Reading a minibinder against a cupin domain, one round at a time

The target is a cupin domain-containing protein from Gammaproteobacteria; cupins are known for their compact beta-barrel fold. The structures and the outcomes described here are all computer predictions, and nothing has been measured in a laboratory.

Target sequence: MKETSFGYKKEIHYLDEKPKIELITFLKNGREHIHDVFETFVVLEGSGVIYSGEETVHVSAGDVVTIPPNTTHWMEPEQGSILSGFLWYHDTPCRYTST

The binder is a minibinder of 84 residues.

Starting design: SIEERAKTVVKIIAEFLKKNKASLYDEEKGEFVKVDENFTLPEFYKEKKDKKSKKDFVIYRLRYKDENGEIKELDLRFYFLKAQ

Computed backbone of the complex, before any changes:
């Protein structure tokens, strides 16, 4: 586990250097991020809010949220809670279309 | 399609469970079975829409036992946010 400004994370899987999986825990509000890949957050414990572009999504354990590339986003744990799960960074939709 | 994206995420969850040496509940057998390299996820299915949310989403029910023997149960709800 590596400390961050918002809590902890651990990179646990690299797939061909681009897609990766991180185990992540937010103890404090995260900072704004933007990147040229999809990001899927699987919430395993706790609750909070994901801000993505103009959207606001309340999440809790069991929610799986996919954020498209080039979209400013961040996560905030609900007051008195944590927001924990794993992040999966993945390439363009063509990997996940109906083929 | 949203179901295919959900299936892809479920595969990633399965890989996570394998790495953590978890056991997954097999509803057909009525017991927990160890997730190993030969494990395949059960066929994905869609349950009814959540009445609290009016958004369409896909539900996948996951029940597993982690490395420490703790039982975890989640109804996974898949949301795909709009591109900017």
């Amino acid at each position: 586990m590596k400390e961050t400004s918002f809590g902890y994370k651990k990179e646990i899987h690299y797939l061909d250097e681009k897609p990766k999986i991180e185990l992540i825990t937010f103890l404090k509000n995260g900072r704004e991020h933007i990147h040229d890949v999809f990001e899927t957050f699987v919430v395993l414990e706790g609750s909070g809010v994901i801000y993505s572009g103009e959207e606001t999504v309340h999440v809790s354990a069991g929610d799986v949220v996919t954020i498209p590339p080039n979209t400013t986003h961040w996560m905030e744990p609900e007051q008195g809670s944590i927001l924990s799960g794993f992040l999966w960074y993945h390439d363009t939709p063509c990997r996940y279309t109906s083929t | 399609s949203i179901e295919e994206r959900a299936k892809t995420v479920v595969k990633i969850i399965a890989e996570f469970l394998k790495k953590n040496k978890a056991s997954l509940y097999d509803e057909e057998k009525g017991e927990f079975v160890k997730v190993d390299e030969n494990f395949t996820l059960p066929e994905f299915y869609k349950e009814k829409k959540d009445k609290k949310s009016k958004k369409d989403f896909v539900i996948y029910r996951l029940r597993y036992k982690d490395e420490n023997g703790e039982i975890k149960e989640l109804d996974l709800r898949f949301y795909f946010l709009k591109a900017q």

In the predicted complex, the starting design touches the target with two elements. Its first helix lays Thr8, Val9, Ile12, Ile13 and Phe16 against a nonpolar patch of the target that includes Ile21, Leu23, Val42, Leu44, Phe86 and Trp88. Its fifth strand runs along a target strand, with backbone hydrogen bonds from Arg77, Tyr79 and Leu81 to the target's Gly62, Val64 and Thr66. The tail after that strand, Leu81 to Gln84, reaches the target's Glu55, Val57 and Pro68. Each round mutates the current lead, which is replaced only if the variant is predicted to be better.

Problem: Round 1 makes V9A in the first helix and L76Q in the fifth strand. What happens to predicted binding?

Solution: Computed binding goes down, and the starting design remains the current lead. Val9 had rested on the target's Thr40 and Trp88, and Leu76 on its Gly62 and Val64. The variant's predicted placement is too uncertain to read new contacts. Polar Gln probably suits the neighborhood of Val64 less well than Leu, but the two mutations cannot be separated.

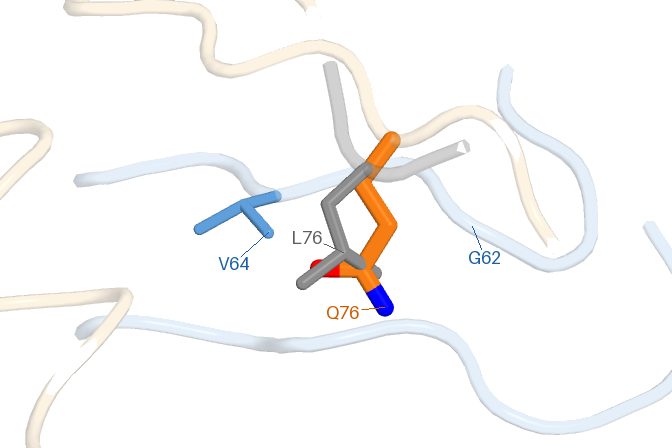
L76Q beside the target's Gly62 and Val64, with the old side chain gray, the new one orange and the target's residues blue. Throughout, dashed lines are the polar contacts of just the one model drawn; a bond that most other predictions lack is treated as absent in the text.

Problem: Round 2 makes K55H, in a loop, and F78I, in the fifth strand. Does the pair help?

Solution: It is disfavored by the calculation, so the lead is unchanged. Binder Lys55 had made only slight contact with the target's Glu55 and Val57, while Phe78 sat against Val64. The new pose is again unreliable. Ile lacks the aromatic ring of Phe, which may matter, though K55H could share the blame.

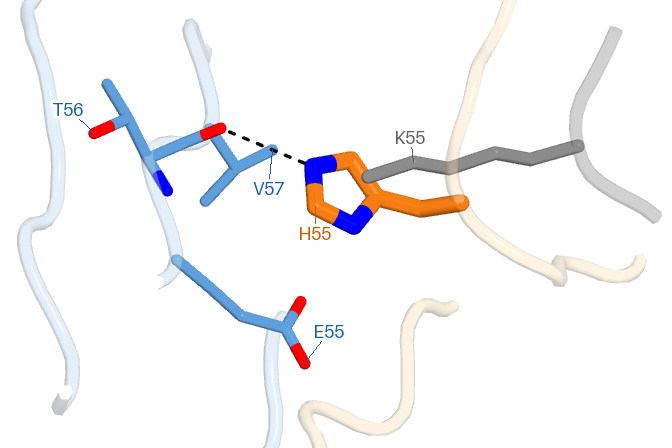
K55H near the target's Glu55, Thr56 and Val57.

Problem: Round 3 makes I12F in the helix and L81M just after the fifth strand. Better, worse or neither?

Solution: Computed binding hardly moves, and the lead stays. Phe12 keeps Trp88 but loses Ile21 and Phe86. Met81 keeps Glu55, Val57, Val65 and the backbone hydrogen bonds with Thr66, and adds Ser52. The pose shifts, and Leu74 and Tyr79 lose their contacts with Ala61 and Asp63. Met is flexible and nonpolar like Leu, which may be why position 81 keeps its contacts.

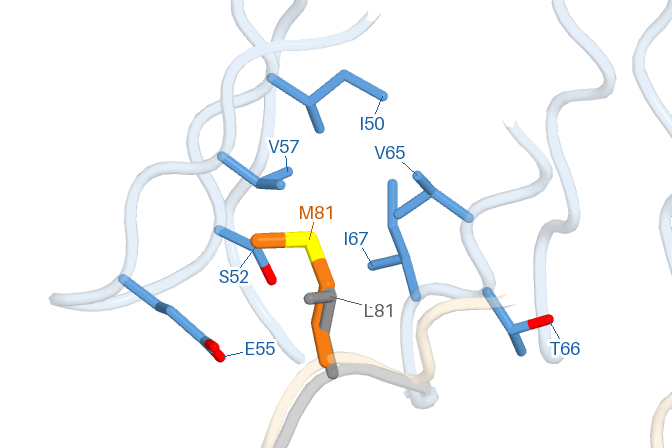
L81M with the target's Ile50, Ser52, Glu55, Val57, Val65, Thr66 and Ile67.

Problem: Round 4 makes R5D near the start of the helix and K19G near its end. What does removing two positive charges do?

Solution: Computed binding goes up by a large margin, and this variant becomes the current lead. Arg5 had no steady contact with the target; Asp5 touches Cys94. Lys19 had only grazed Ile12 and His13, and Gly19 touches nothing steadily. These small changes do not explain so large a gain, nor show which mutation matters more.

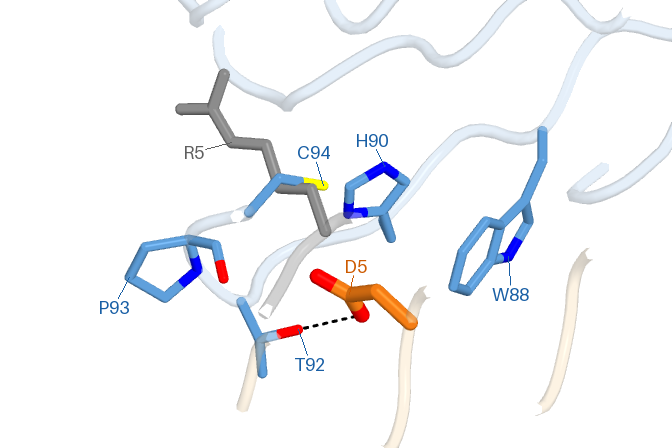
R5D near the target's Trp88, His90, Thr92, Pro93 and Cys94, with the old binder laid onto the new pose.

Problem: Round 5 makes T8E and V9L, neighbors in the helix. How does the new lead take them?

Solution: The pair is disfavored by the calculation and is dropped. Glu8 stays against Trp88, as Thr8 did. In the current lead Val9 touches the target's Val42, Val64 and Trp88; Leu9 keeps only Trp88 of these and picks up Thr40. The longer Leu perhaps fits this spot less neatly, but T8E changes too.

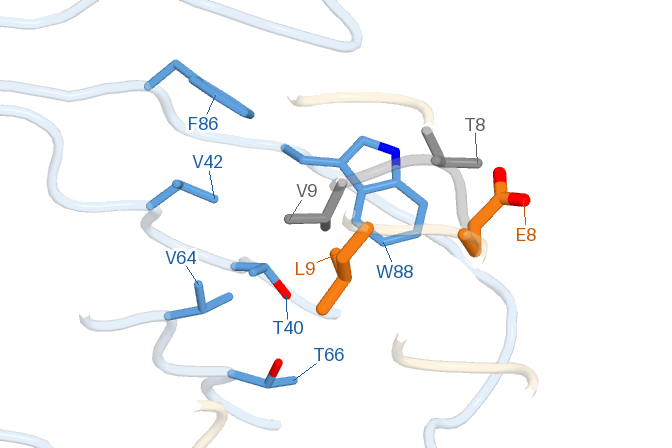
T8E and V9L among the target's Thr40, Val42, Val64, Thr66, Phe86 and Trp88.

Problem: Round 6 makes V9L again, now with Y79R in the fifth strand. Does this partner change the picture?

Solution: Computed binding goes down, and the lead stands. Leu9 touches only Trp88. Arg79 keeps the backbone hydrogen bonds with Val64 and Thr66, but trades Asp63 and Val65 for Val57. Arg77 gains contacts at Ala61 and Gly62, while binder Lys55 loses its salt bridge with target Glu55. A charged Arg is probably a poor match for Val57, though the pair hides its share.

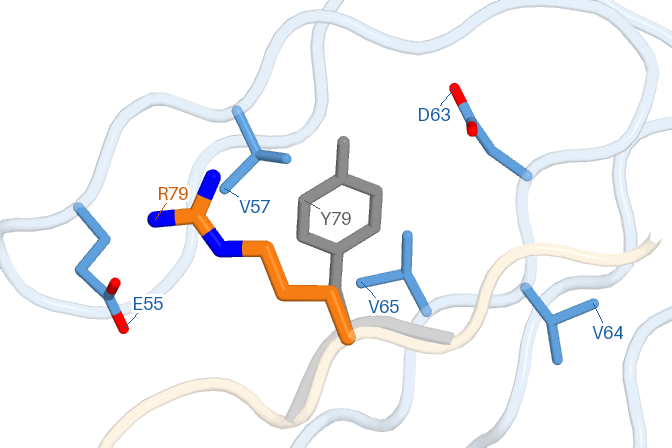
Y79R near the target's Glu55, Val57, Asp63, Val64 and Val65.

Problem: Round 7 makes one mutation, F78A, in the fifth strand. How much does this side chain matter?

Solution: A great deal, by this prediction: computed binding goes down sharply, and the lead is kept. Phe78 rests on the target's Val64, and Ala78 scarcely reaches it. Gln84 gains contacts with Gly53 and Thr71, without rescuing the design. The likely reason is lost nonpolar surface.

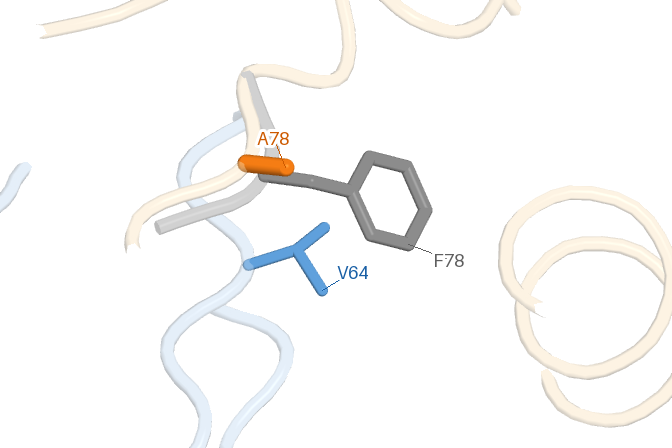
F78A beside the target's Val64.

Problem: Round 8 makes F78I and Y79T, side by side in the same strand. Can smaller side chains serve here?

Solution: The calculation disfavors them strongly, and the lead does not change. Phe78 had covered Val64, and Tyr79 had touched Asp63 and Val65 while its backbone paired with Val64 and Thr66. No trustworthy pose comes back to show what replaces this. Both mutations remove an aromatic ring, a plausible cause, but neither can be blamed alone.

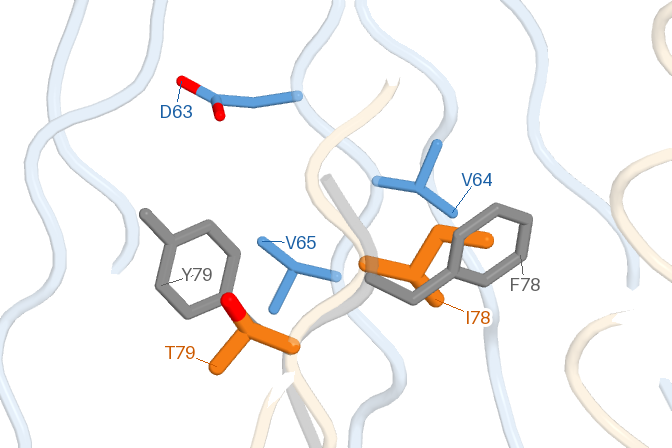
F78I and Y79T near the target's Asp63, Val64 and Val65.

Problem: Round 9 makes D75E in the fifth strand and L81A just beyond it. What is the effect?

Solution: Computed binding falls a long way, and the lead remains. Glu75, like Asp75, only grazes Gly62. Ala81 keeps its backbone hydrogen bonds with Thr66 but loses Glu55, Val57 and Val65. Arg77 gains a hydrogen bond to the backbone of Ala61, and Val9 loses Val64. Ala is probably too small to cover what Leu covered, although D75E is not ruled out.

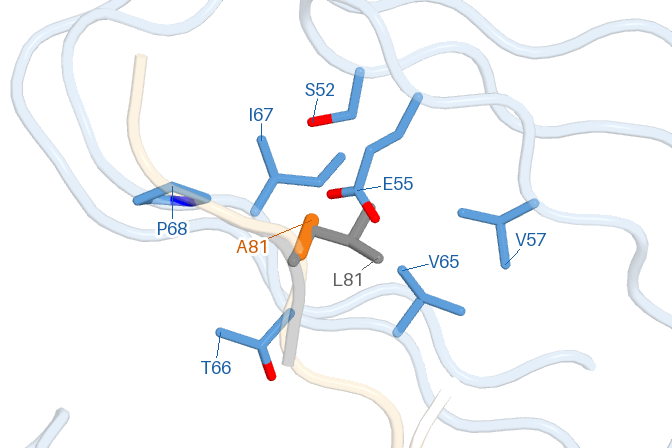
L81A with the target's Ser52, Glu55, Val57, Val65, Thr66, Ile67 and Pro68.

Problem: Round 10 makes V9L with no partner. What does it do by itself?

Solution: It is strongly disfavored by the calculation, so Val9 stays. Leu9 keeps Val42 and Trp88 but loses Val64, and the pose shifts. Since Leu is just as nonpolar, its extra size is the likelier problem.

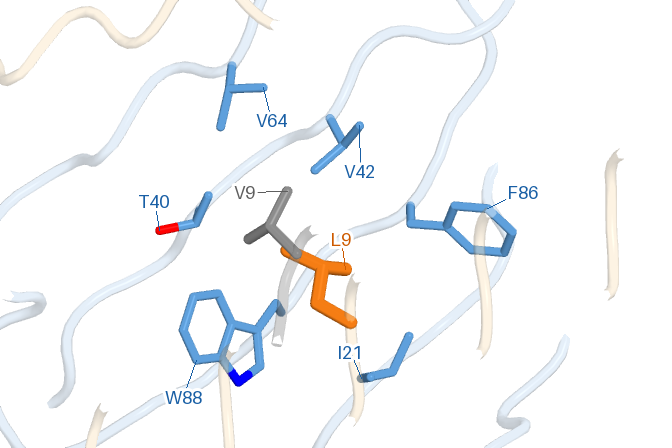
V9L among the target's Ile21, Thr40, Val42, Val64, Phe86 and Trp88.

Problem: Round 11 makes F78V and Y79F. Is it enough to keep both positions nonpolar?

Solution: No: computed binding goes down by a large margin, and the lead holds. Yet Val78 still touches Val64, and Phe79 keeps all of Tyr79's contacts and adds Val57. The one listed loss is Val9 against Val64. The contacts do not explain the size of the drop; the smaller Val78 may contribute.

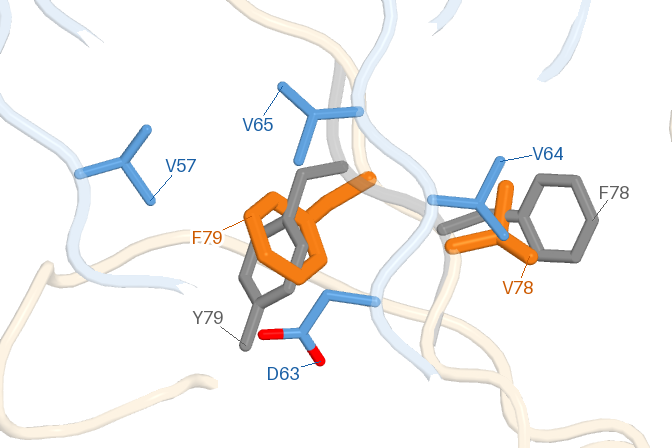
F78V and Y79F near the target's Val57, Asp63, Val64 and Val65.

Problem: Round 12 makes E4Y, early in the helix, with F78I. Does a new aromatic residue at position 4 make up for one removed at 78?

Solution: Computed binding drops heavily, and the lead survives. Glu4 had no steady contact with the target, and Phe78 had its place on Val64. The variant's pose is too doubtful to say what Tyr4 or Ile78 touches. Losing the ring at 78 may be the cause, but E4Y is untested alone.

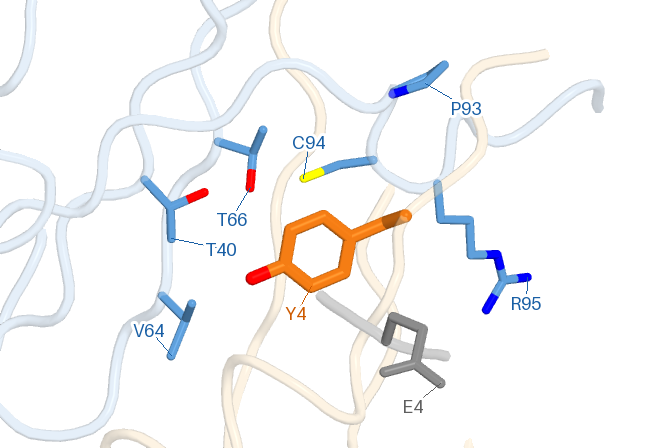
E4Y near the target's Thr40, Val64, Thr66, Pro93, Cys94 and Arg95, with the variant laid onto the earlier design's pose.

Problem: Round 13 makes K55Y in the loop and L81F after the fifth strand. Do two larger aromatic side chains help?

Solution: The calculation disfavors them, and the lead is retained. Tyr55 replaces Lys55's salt bridge to target Glu55 with hydrogen bonds to Glu55 and the backbone of Thr56, and touches Val57. Phe81 adds Ser52 and Pro68 but loses the backbone hydrogen bonds with Thr66. Lys82 also leaves Glu55. The lost backbone bonds and salt bridge may outweigh the added contacts.

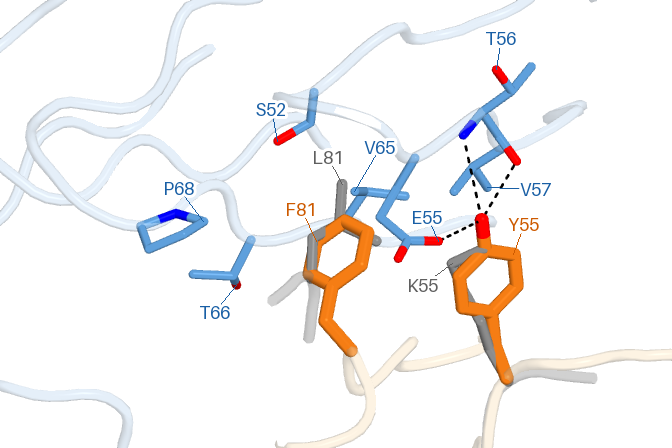
K55Y and L81F with the target's Ser52, Glu55, Thr56, Val57, Val65, Thr66 and Pro68.

Problem: Round 14 makes V9D in the helix and L81I after the strand. Can a negative charge work at position 9?

Solution: Not in this pairing: computed binding goes down, and the lead is unchanged. Asp9 gains a salt bridge with Arg95 and a hydrogen bond to Tyr96, but gives up Val42 and Val64. Ile81 keeps all of Leu81's contacts and adds Ser52 and Pro68. Elsewhere, Thr8 loses Trp88 and Ile12 loses Ile21. A charged side chain probably suits this nonpolar patch poorly.

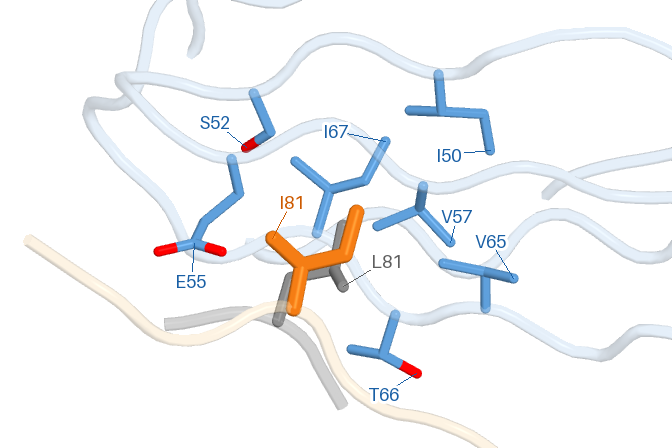
L81I with the target's Ile50, Ser52, Glu55, Val57, Val65, Thr66 and Ile67.

Problem: Round 15 makes F16W in the helix. Is there room for a larger aromatic residue?

Solution: Computed binding stays about level, so the lead is not replaced. Phe16 had touched Leu23, Leu44 and Phe86; Trp16 turns up against Ile12 instead. Leu17 gains Leu23, and Gln84 gains Gly53. These gains may offset what position 16 gives up.

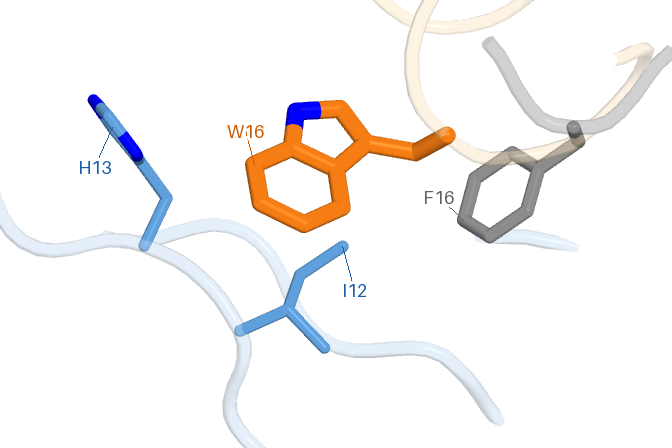
F16W near the target's Ile12 and His13, with the old binder laid onto the new pose.

Problem: Round 16 makes L76I in the fifth strand. Does so mild a swap matter?

Solution: It matters greatly in the prediction: computed binding goes far down, and Leu76 is kept. Ile76 touches Val64 where Leu76 touched Gly62, and binder Lys55 loses its salt bridge with target Glu55. Leu and Ile are equally large and nonpolar, so side-chain shape is the likelier issue.

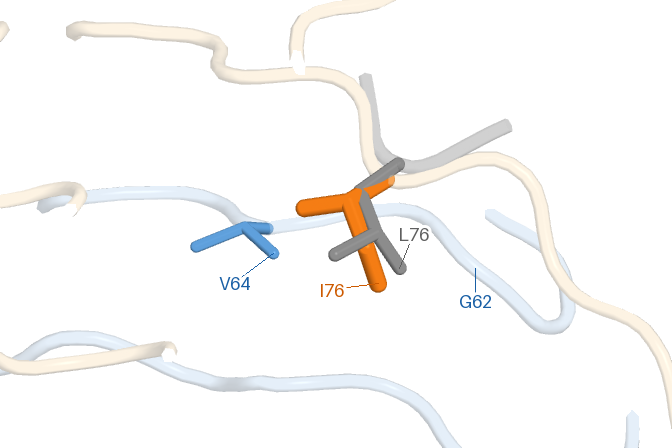
L76I near the target's Gly62 and Val64.

Problem: Round 17 makes A22I, in the loop after the helix. Can a residue away from the target change anything?

Solution: Yes, the mutation is favored by the calculation, and the variant becomes the current lead. Neither Ala22 nor Ile22 has a steady contact with the target. Elsewhere, Leu17 gains Leu44, and Lys49 gains Val57 and a hydrogen bond to the backbone of His58; Val9 loses Val64, and Tyr79 loses Asp63 and Val65. Any benefit is presumably indirect, perhaps through the added nonpolar bulk within the binder.

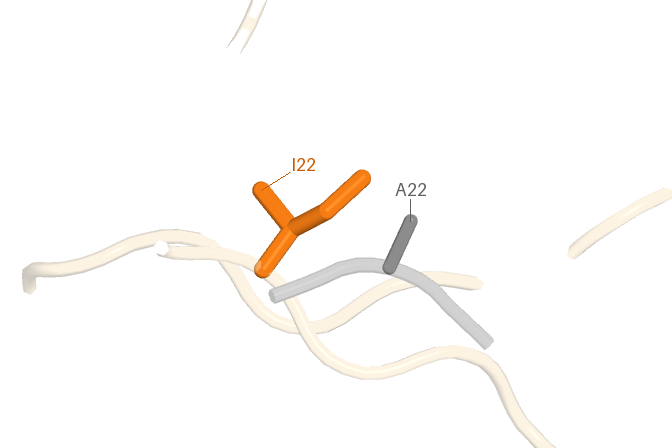
A22I, with the old binder laid onto the new pose and no target residue close enough to be drawn.

The best design overall is the one from round 17. It carries R5D, K19G and A22I, and is predicted to bind far better than the starting design.

Final design: SIEEDAKTVVKIIAEFLKGNKISLYDEEKGEFVKVDENFTLPEFYKEKKDKKSKKDFVIYRLRYKDENGEIKELDLRFYFLKAQ

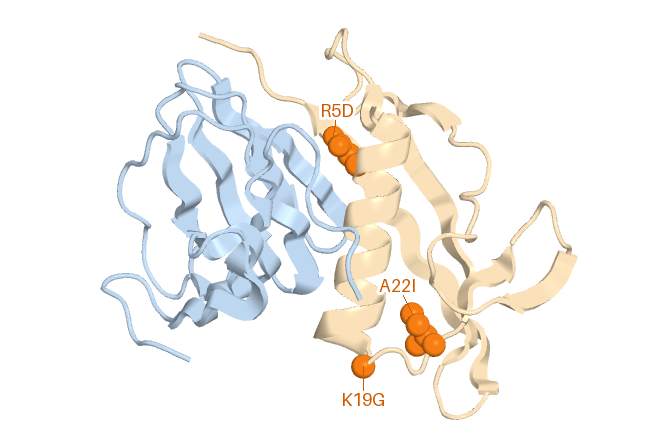
The whole final complex, with the target pale blue, the binder pale orange and the side chains that differ from the start shown as orange spheres.

What does this target want from a binder? The predictions favor a helix with a nonpolar face against Trp88, Phe86 and Ile21, and a strand whose backbone pairs with Gly62, Val64 and Thr66. At position 9 they favor the compact, nonpolar Val: Leu alone is much worse, and Ala and Asp also lose, though only in pairs. Position 16 accepts Phe or Trp about equally.

On the strand, position 78 wants Phe. Ala alone costs a great deal, and Ile and Val fail in every pair tried. Position 76 wants Leu, since even Ile is far worse. At 79, Tyr outlasts Arg, Thr and Phe, but those were never tried alone. At 81, a flexible nonpolar side chain looks best: Met comes out level alongside I12F, while Ala, Phe and Ile lose in pairs. Lys55 also outlasts His and Tyr, again only in pairs.

The predictions advise against shrinking Phe78, enlarging Val9 or reshaping Leu76. They also suggest looking beyond direct contacts, because both improvements came from mutations whose own contacts explain little.